Mutations in an antibody Fv against a cysteine protease

The target is a cysteine protease from unclassified Caudoviricetes.

Target sequence: MIQAEMRTGDACILWVRDHGQSDVCNMVAGLVCTLAGWVHNTADRVLDCRTEPGDASIIAKGGEQMRAGFDFVAQGLRQLEASFPQELRFLEK

Starting Fv, with heavy chain (HC) and light chain (LC) each numbered sequentially: VH: EVQLVESGGGLVQPGGSLRLSCVASGFTFYIHSMNWVRQAPGKGLEWLSYINGKKDVTYYADSVKGRFTISRDNAKNSMYLQMNSLRAEDTAVYYCVRERLPLGPDDDDDDGQSWGQGTLVTVSS VL: DIVMTQSPLSLPVTPGEPASISCRSSQSLLEGIRNILDWYLQKPGQSPQLLIYLGSYRASGVPDRFSGSGSGTDFTLKISRVEAEDVGVYYCMQYIDLSTFGQGTRLEIK

Folding the sequences together gives this model.
């Protein structure tokens, strides 16, 4: 089961770990890679941006556009959790 | 191959000004955040300033805030440090530094951190 | 500002023996699950080079005899077997808030 955790605020964090069905893993990986590209273009500063399968993390500080990208990806993760509840758990803090 | 080449160092009197340049090649310049770091003779490293790729965010160390200005021209693959009101304690080698951009499983030559060779600034009467 | 304190400041080592360098920060460097701390080596006459990032990840091309550990405020760089090419000054650096280097640790062969 894929575990995803997001925190938003002054620093925004997405952490994704573990594996599930390959189709769900690929859809999550697509969202993570999109957010990685987005934060590099919009964040005040990127502190971490690792997108390795099974252990991905994005930590970025500052920017309204950067935070909007986190909100957008959160919507995608909520939809995937709703569609595949045995494959993905998404925790928002 | 990633290259960063600093220039513009030299001898200047206290209270004077210098403008350092850093010319980048071998990578996509505008997507990388950049820094200036200095090293006084026989001393350690001191971070001075940061600029993001979009040029809308800059940070400065307290030791140079108000005197130094970082800028970049993404069309020319260049970063600059305007140094005003120079003091003897600003005597150092100044390094241009590209921040790591880990858009993948590893840091590699295309996305890893890189340092220039440095340019010497001497502030003396 | 976050103060970074290294010890020892000078480290003479016999070739083939281990070395350990300590770095302590005045504030926690942990952001989520990552420690926002890098280690650098400046060899004689060269620009600094990245060794370890985010506390424990080796940069590309860095031998596996280098390892980073620690969390929060206390960090350690270890060299399992020192070689002549490892001579230089080692720096830790935080970038959770602005950026700050430690004072440096000079590693020398004795």
């Amino acid at each position: 089961m894929i575990q995803a955790e997001m925190r938003t605020g002054d620093a925004c964090i997405l952490w994704v770990r573990d594996h599930g069905q390959s189709d769900v893993c690929n859809m999550v990986a697509g969202l993570v890679c999109t957010l990685a590209g987005w934060v590099h273009n919009t964040a005040d500063r990127v502190l971490d941006c690792r997108t390795e399968p099974g252990d991905a993390s994005i930590i970025a500080k500052g920017g309204e556009q950067m935070r909007a990208g986190f909100d957008f990806v959160a919507q995608g993760l909520r939809q995937l959790e709703a569609s595949f509840p045995q494959e993905l758990r998404f925790l928002e803090k | 191959e990633v290259q960063l080449v600093e220039s513009g160092g030299g001898l200047v009197q206290p209270g004077g000004s210098l403008r350092l340049s850093c010319v980048a090649s071998g990578f996509t310049f505008y997507i990388h955040s950049m820094n200036w770091v200095r090293q006084a003779p026989g001393k350690g490293l001191e971070w001075l300033s940061y600029i993001n790729g979009k040029k809308d965010v800059t940070y400065y160390a307290d030791s140079v805030k108000g005197r130094f200005t970082i800028s970049r021209d993404n069309a020319k693959n260049s970063m600059y440090l305007q140094m005003n009101s120079l003091r003897a304690e600003d005597t150092a080698v100044y390094y241009c530094v590209r921040e790591r951009l880990p858009l993948g499983p590893d840091d590699d030559d295309d996305d890893g951190q890189s340092w220039g060779q440095g340019t010497l600034v001497t502030v003396s009467s | 500002d976050i103060v970074m304190t290294q010890s020892p400041l000078s480290l003479p080592v016999t070739p083939g023996e281990p070395a350990s360098i300590s770095c302590r920060s005045s504030q926690s460097l942990l952001e989520g699950i990552r420690n926002i701390l890098d280690w650098y080596l400046q060899k004689p006459g060269q620009s600094p080079q990245l060794l370890i990032y985010l506390g424990s990840y080796r940069a590309s091309g860095v031998p596996d005899r280098f390892s980073g550990s620690g969390s929060g405020t206390d960090f350690t760089l270890k060299i399992s077997r020192v070689e002549a090419e490892d001579v230089g000054v080692y720096y830790c650096m935080q970038y959770i808030d602005l950026s700050t280097f430690g004072q440096g640790t000079r590693l020398e062969i004795k």

All structures and binding effects described here are computed predictions, not experimental measurements.

The first mutant combines HC Asn35 to Ile, LC Ile33 to Leu and LC Ser99 to Arg. Originally, HC Asn35 grazes target Arg45, LC Ser99 hydrogen-bonds to it, and LC Ile33 rests on target Trp15. Of the two designs, the predicted better binder is by far the starting one, which remains the running best. The mutant cannot be placed reliably on the target. Repulsion between the new arginine and target Arg45 is one possible cause.

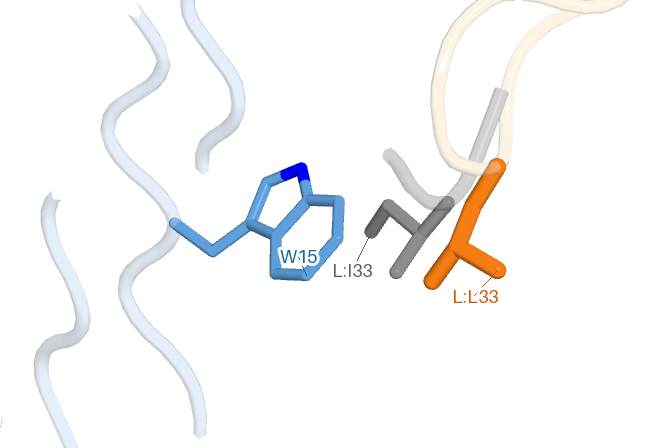
LC Ile33 to Leu beside target Trp15, with the old side chain gray, the new one orange and the target blue. Dashes in these pictures mark polar contacts in a single prediction; only those that persist from model to model count as bonds in the text.

The next mutant changes HC Tyr50 to Asp, HC Asn52 to Asp and HC Val57 to Ile. The tyrosine hydrogen-bonds to the target Asp44 backbone and lies against target Arg45, the asparagine skims target Ala43 and Asp44, and the valine contacts that same aspartate. Modeling suggests that these mutations greatly loosen binding versus the running best. No dependable pose emerges, perhaps because an aromatic contact is lost and two carboxylates arrive near an acidic residue.

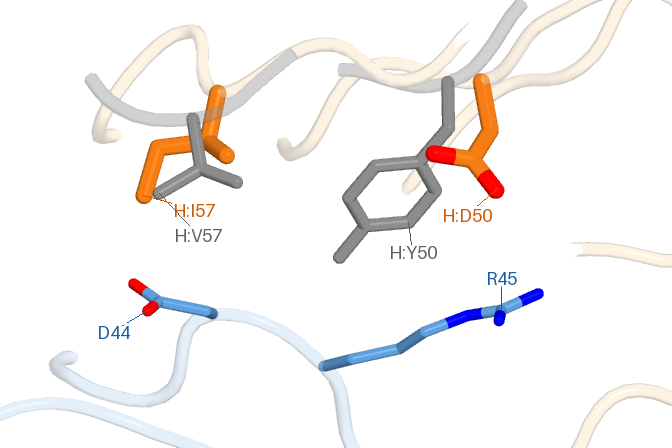
HC Tyr50 to Asp and HC Val57 to Ile, with target Asp44 and Arg45.

HC Pro105 to Val, LC Glu31 to Arg and LC Gly32 to Ser come together. The proline has no stable contact, the glutamate lies against target Ile59, and the glycine brushes target Arg7 and Ile13. Compared with the running best, the set is predicted to preserve affinity, and it is not kept. The valine reaches target His40, both LC residues contact target Ile13, and the arginine pairs with target Asp10. Lost hydrogen bonds to target Ser57 and Arg50 may offset these gains.

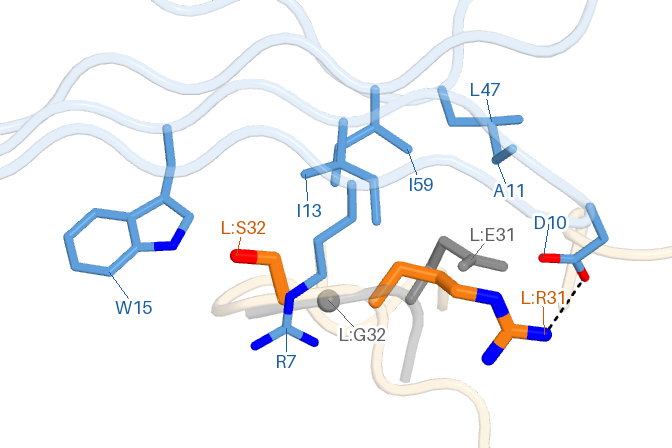
LC Glu31 to Arg and LC Gly32 to Ser, with target Asp10, Ile13 and Ile59.

Another mutant carries HC Tyr59 to Ile, HC Arg100 to Asn and LC Ser99 to Tyr. HC Tyr59 lightly touches target Asp44 and Arg45, HC Arg100 grazes target Leu47, and LC Ser99 hydrogen-bonds to target Arg45. Between this mutant and the running best, the running best is expected to bind far better. The mutant has no trustworthy pose, so contacts cannot show which mutation is responsible.

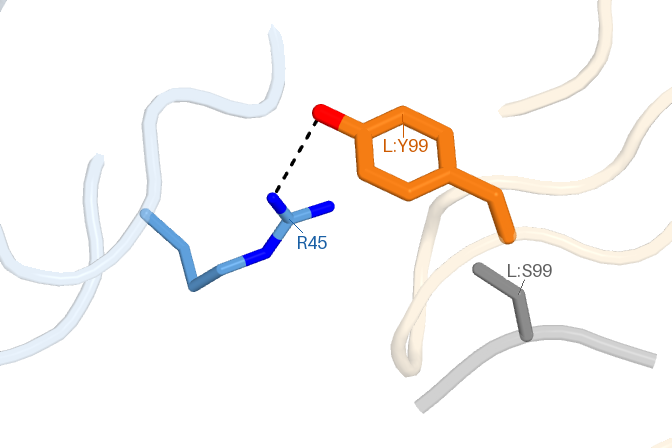
LC Ser99 to Tyr, with target Arg45.

HC Gly104 to Leu alters a CDR-H3 residue that only skims target Thr51. The modeled complex suggests essentially unchanged binding, and the running best stands. The leucine settles against target Ala36, but this small hydrophobic contact apparently adds little.

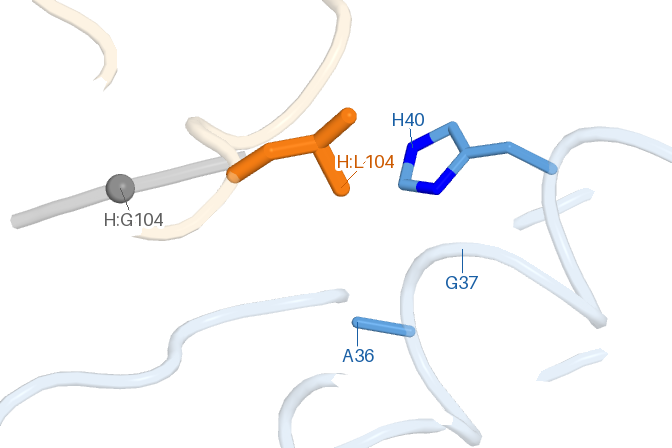
HC Gly104 to Leu near target Ala36, Gly37 and His40, with the old binder overlaid on the new pose.

HC Leu103 to Phe, LC Leu54 to Arg and LC Tyr57 to Asn replace residues that rest on target His40, Asp48 and Arg50, respectively. Compared with the running best, they are predicted to reduce affinity and are dropped. The phenylalanine adds contact with target Cys49 and the arginine forms a salt bridge with target Asp48, but the asparagine has no stable partner. LC Tyr53 also loses its hydrogen bond to target Arg50, so poorer coverage of that arginine may contribute.

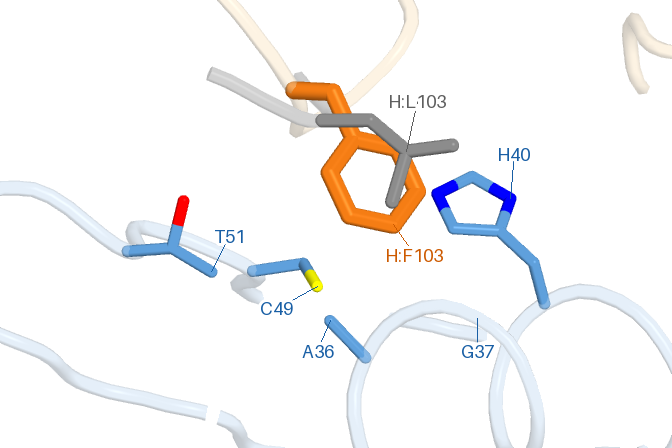
HC Leu103 to Phe, with target His40, Cys49 and Thr51.

HC Asn52 to Phe enlarges a CDR-H2 residue in marginal contact with target Ala43 and Asp44. Of the running best and this mutant, the better predicted binder is the running best. The ring meets target His40, Ala43 and Val46, and nearby HC lysines gain contacts, but HC Tyr50 loses its hydrogen bond to the target Asp44 backbone. The added bulk probably disturbs a polar fit that extra packing cannot replace.

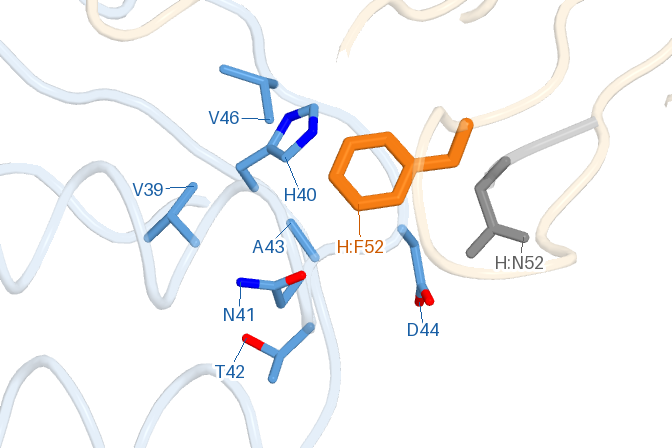
HC Asn52 to Phe, with target His40, Ala43, Asp44 and Val46.

HC Gly104 to Ser puts a small polar group where glycine grazes target Thr51. The modeled complex suggests no real change in binding versus the running best, so glycine stays. The serine makes no lasting contact. Together with the leucine result, this suggests a tolerant, peripheral position.

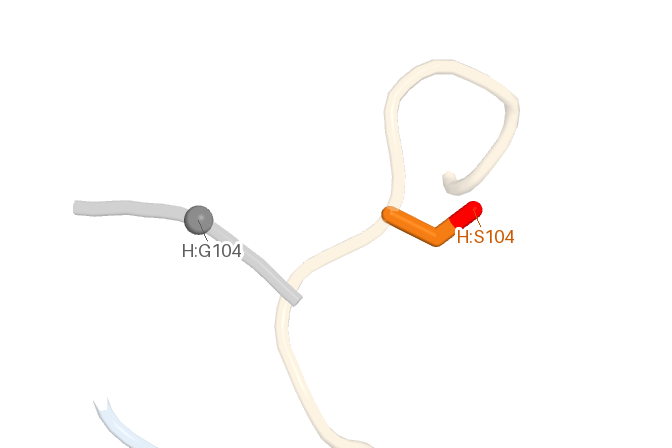
HC Gly104 to Ser, with the old binder overlaid on the new pose and no target residue near enough to draw.

LC Arg34 to Gly removes a side chain that forms salt bridges with target Asp48 and Asp55, hydrogen-bonds to target Ser57 and contacts target Ile59, while sitting near target Arg50. The mutation is predicted to preserve affinity, and the running best is retained. Glycine only brushes target Ile59, while LC Leu54 and LC Tyr57 gain contacts with target Arg50 and LC Tyr53 loses one. Relief of repulsion between the arginines may balance the lost salt bridges.

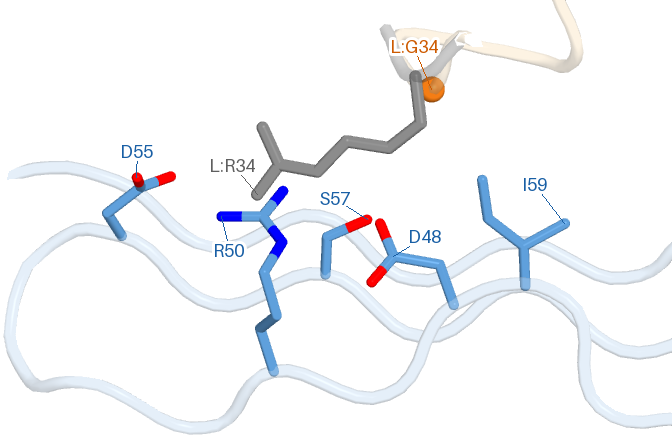
LC Arg34 to Gly, with target Asp48, Arg50, Asp55, Ser57 and Ile59.

LC Glu31 to Leu changes the CDR-L1 residue lying against target Ile59. Of the two designs, the mutant is the better predicted binder and becomes the running best. Leucine contacts both target Ile13 and Ile59, although hydrogen bonds to target Ser57 and Arg45 lapse elsewhere. A nonpolar side chain likely suits these strand isoleucines better than a charged one, which fits the lack of gain in the earlier arginine-bearing mutant.

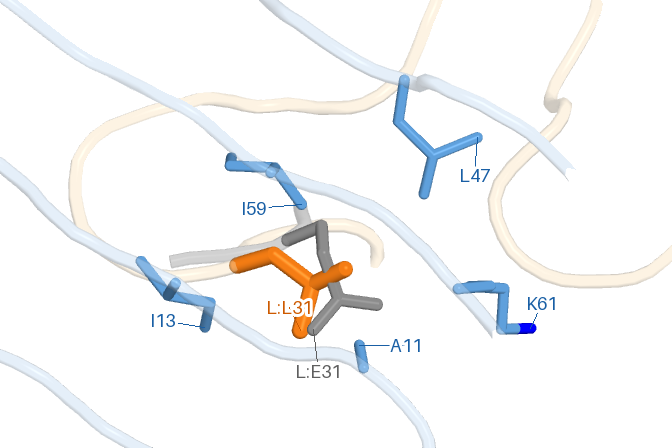
LC Glu31 to Leu, with target Ile13, Leu47 and Ile59.

On this background, HC Asn35 to Asp is paired with LC Leu98 to Phe. The asparagine skims target Arg45, and the leucine hydrogen-bonds to it through its own backbone. The modeled complex suggests that binding matches the running best, and neither mutation is kept. The aspartate forms a salt bridge with target Arg45, possibly offset by the cost of desolvating a charge. The phenylalanine retains the backbone bond.

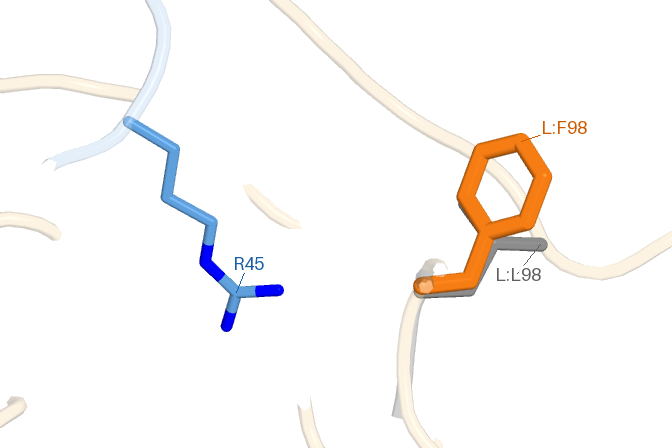
LC Leu98 to Phe, with target Arg45.

HC Pro102 to Leu replaces a residue that now only grazes target His40, Cys49 and Arg50. Compared with the running best, it is predicted to preserve affinity and is set aside. The leucine rests on target Cys49 and HC Leu101 regains contact with target His40, but this extra packing seems to matter little.

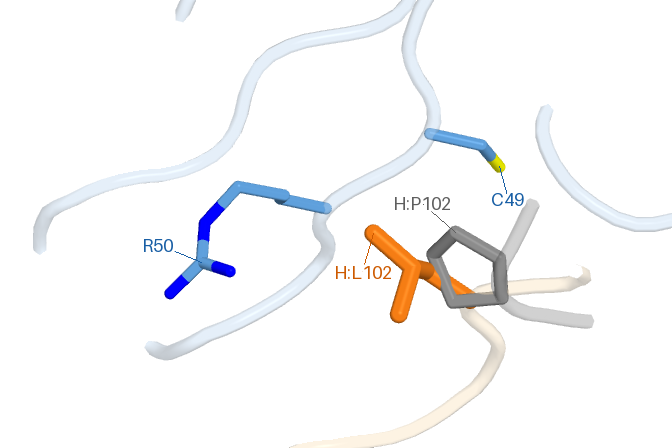
HC Pro102 to Leu, with target Cys49 and Arg50.

HC Leu103 to Asp accompanies LC Ile96 to Ala. The leucine lies against target His40, and the isoleucine backbone hydrogen-bonds to target Lys61. Between this mutant and the running best, the mutant is predicted to bind far better, and both mutations are carried forward. The aspartate hydrogen-bonds to target His40 and contacts target Cys49, while the alanine keeps the backbone bond. Elsewhere, HC Lys54, HC Pro102 and LC Ile33 gain contacts with target Asn41, Asp48 and Arg17, respectively. A carboxylate may suit the histidine, and the smaller alanine may ease the fit, but their shares cannot be separated.

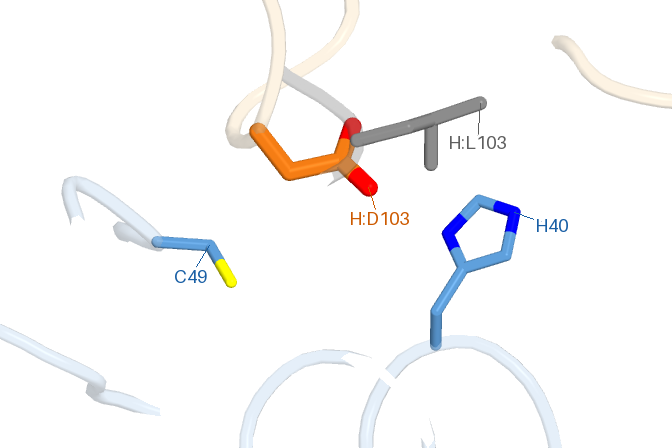
HC Leu103 to Asp, with target His40 and Cys49.

HC Asp106 to Glu lengthens a side chain with no stable target contact. The modeled complex suggests that binding is unchanged, so the running best stands. The glutamate also finds no partner, which, with the conserved charge, probably explains the result.

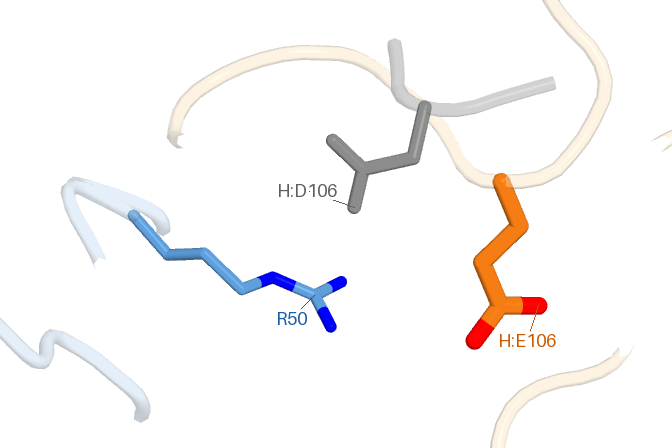
HC Asp106 to Glu near target Arg50, with the old binder overlaid on the new pose.

HC Pro102 to Ala comes with LC Leu98 to Val. The proline now contacts target Val46, Asp48 and Cys49, and the leucine backbone bonds to target Arg45. Compared with the running best, the pair is predicted to preserve affinity and is not adopted. The alanine makes a backbone-to-backbone hydrogen bond with target Cys49, perhaps merely compensating for lost packing there. The valine keeps the bond to target Arg45, which seems indifferent to the side chain.

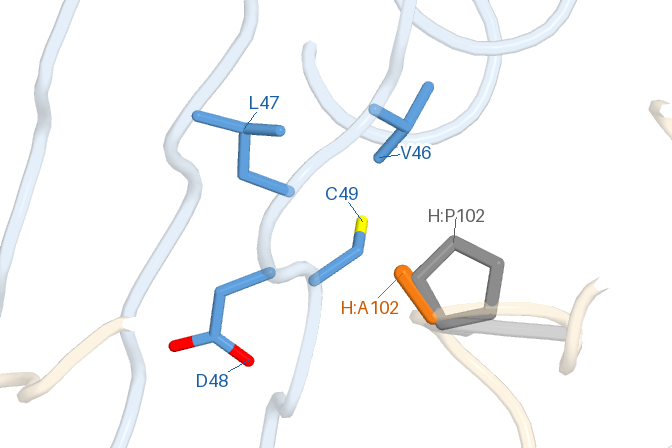
HC Pro102 to Ala, with target Val46, Leu47, Asp48 and Cys49.

The next mutant combines HC Ser33 to Asp, HC Pro102 to Lys and LC Ser99 to Tyr. HC Ser33 has no lasting contact, HC Pro102 lies along target Val46, Asp48 and Cys49, and LC Ser99 only skims target Arg45. Of the two designs, the better predicted binder is the mutant, which becomes the running best. The lysine runs along target Val46, Leu47 and Asp48 and hydrogen-bonds to the target backbone at Val46 and Cys49. The tyrosine covers target Arg45, while the aspartate has no stable partner. HC Asn52 gains bonds to the target Ala43 and Asp44 backbones, though HC Glu99 loses its salt bridge with target Arg45. Closer pairing with the strand may explain the gain, but no single mutation can be credited. The tyrosine's presence here suggests that its earlier poor showing depended on context.

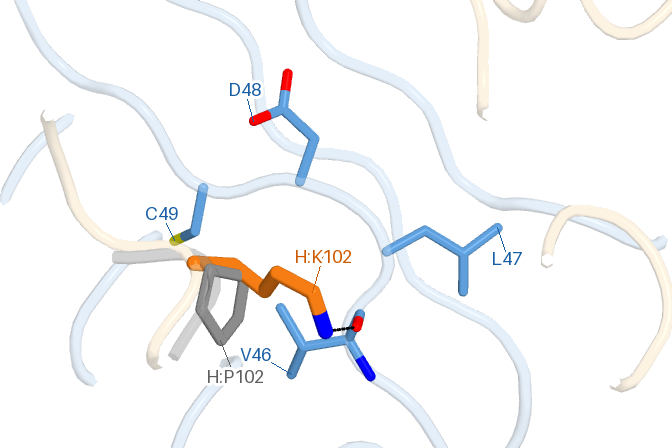
HC Pro102 to Lys, with target Val46, Leu47, Asp48 and Cys49.

HC Lys54 to Arg, LC Leu31 to Ser and LC Leu54 to Val follow. The lysine hydrogen-bonds to target Asn41, LC Leu31 covers target Ile13 and Ile59, and LC Leu54 contacts target Asp48. The modeled complex suggests looser binding than the running best, which is retained. The arginine and valine make only marginal contacts, the serine loses target Ile13, and LC Tyr95 loses its bond to the target Leu47 backbone. Reduced hydrophobic packing and lost hydrogen bonds plausibly both contribute.

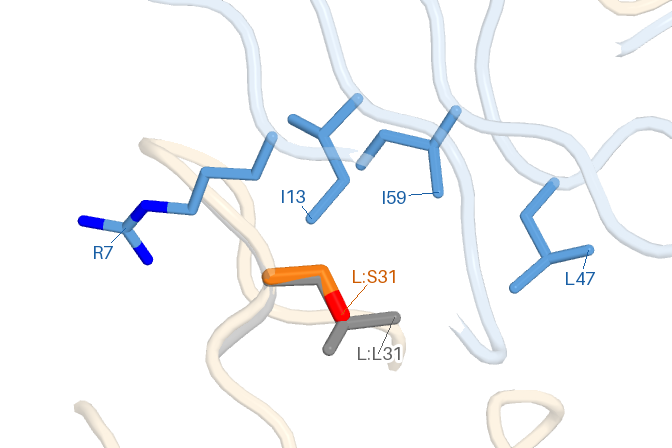
LC Leu31 to Ser, with target Ile13, Leu47 and Ile59.

HC Val57 to Ala is combined with LC Gly32 to Lys and LC Ile33 to Met. The valine contacts target Asp44, the glycine brushes target Ile13 and Trp15, and the isoleucine rests on target Trp15, Arg17 and Ser57. Compared with the running best, the set is predicted to reduce affinity and is dropped. The alanine keeps its contact and the lysine forms a salt bridge with target Glu5, but the methionine retains only target Trp15. That loss, along with broken hydrogen bonds from HC Lys54 and LC Tyr95, may outweigh the new charge pair.

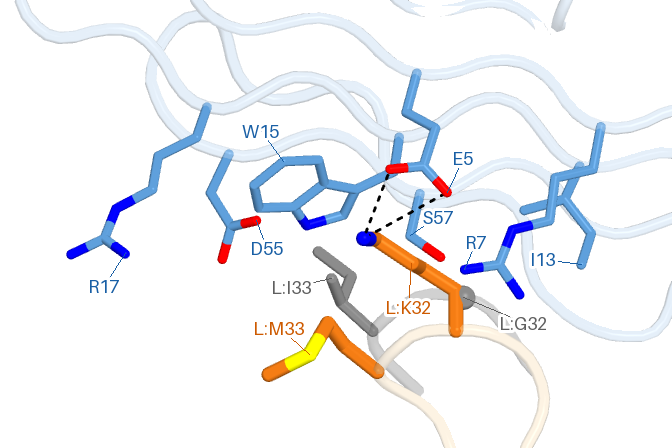
LC Ile33 to Met and LC Gly32 to Lys, with target Glu5, Trp15, Arg17 and Ser57.

The overall best design carries HC Ser33 to Asp, HC Pro102 to Lys, HC Leu103 to Asp, LC Glu31 to Leu, LC Ile96 to Ala and LC Ser99 to Tyr. It has a confidently modeled interface and is predicted to bind far better than the starting Fv.

Final sequence: VH: EVQLVESGGGLVQPGGSLRLSCVASGFTFYIHDMNWVRQAPGKGLEWLSYINGKKDVTYYADSVKGRFTISRDNAKNSMYLQMNSLRAEDTAVYYCVRERLKDGPDDDDDDGQSWGQGTLVTVSS VL: DIVMTQSPLSLPVTPGEPASISCRSSQSLLLGIRNILDWYLQKPGQSPQLLIYLGSYRASGVPDRFSGSGSGTDFTLKISRVEAEDVGVYYCMQYADLYTFGQGTRLEIK

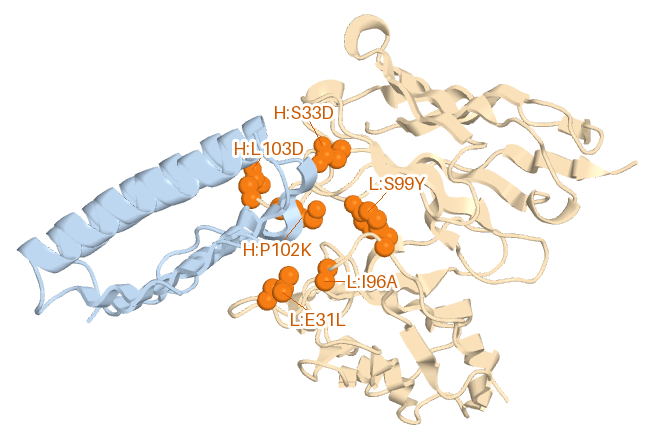
The whole final complex, with the target pale blue, the binder pale orange and side chains that differ from the start as orange spheres.

The predictions favor a binder that follows the target from His40 to Cys49 and hydrogen-bonds to its backbone, using tyrosines at HC 50 and LC 95, a small polar residue at HC 52 and lysine at HC 102. They also favor aliphatic side chains in CDR-L1, with leucine at LC 31 against target Ile13 and Ile59, and isoleucine at LC 33 against target Trp15. Aspartate at HC 103 beside target His40, alanine at LC 96 and tyrosine at LC 99 over target Arg45 belong to the preferred combinations, although only the LC 31 leucine shows a gain in isolation.

The predictions disfavor a bulky ring at HC 52 and, less certainly, added like charges near target Asp44 and Arg45 or loss of the LC 57 tyrosine over target Arg50. The changes tried at HC 104, HC 106 and LC 98 offer little, and extra salt bridges are no reliable route to higher predicted affinity.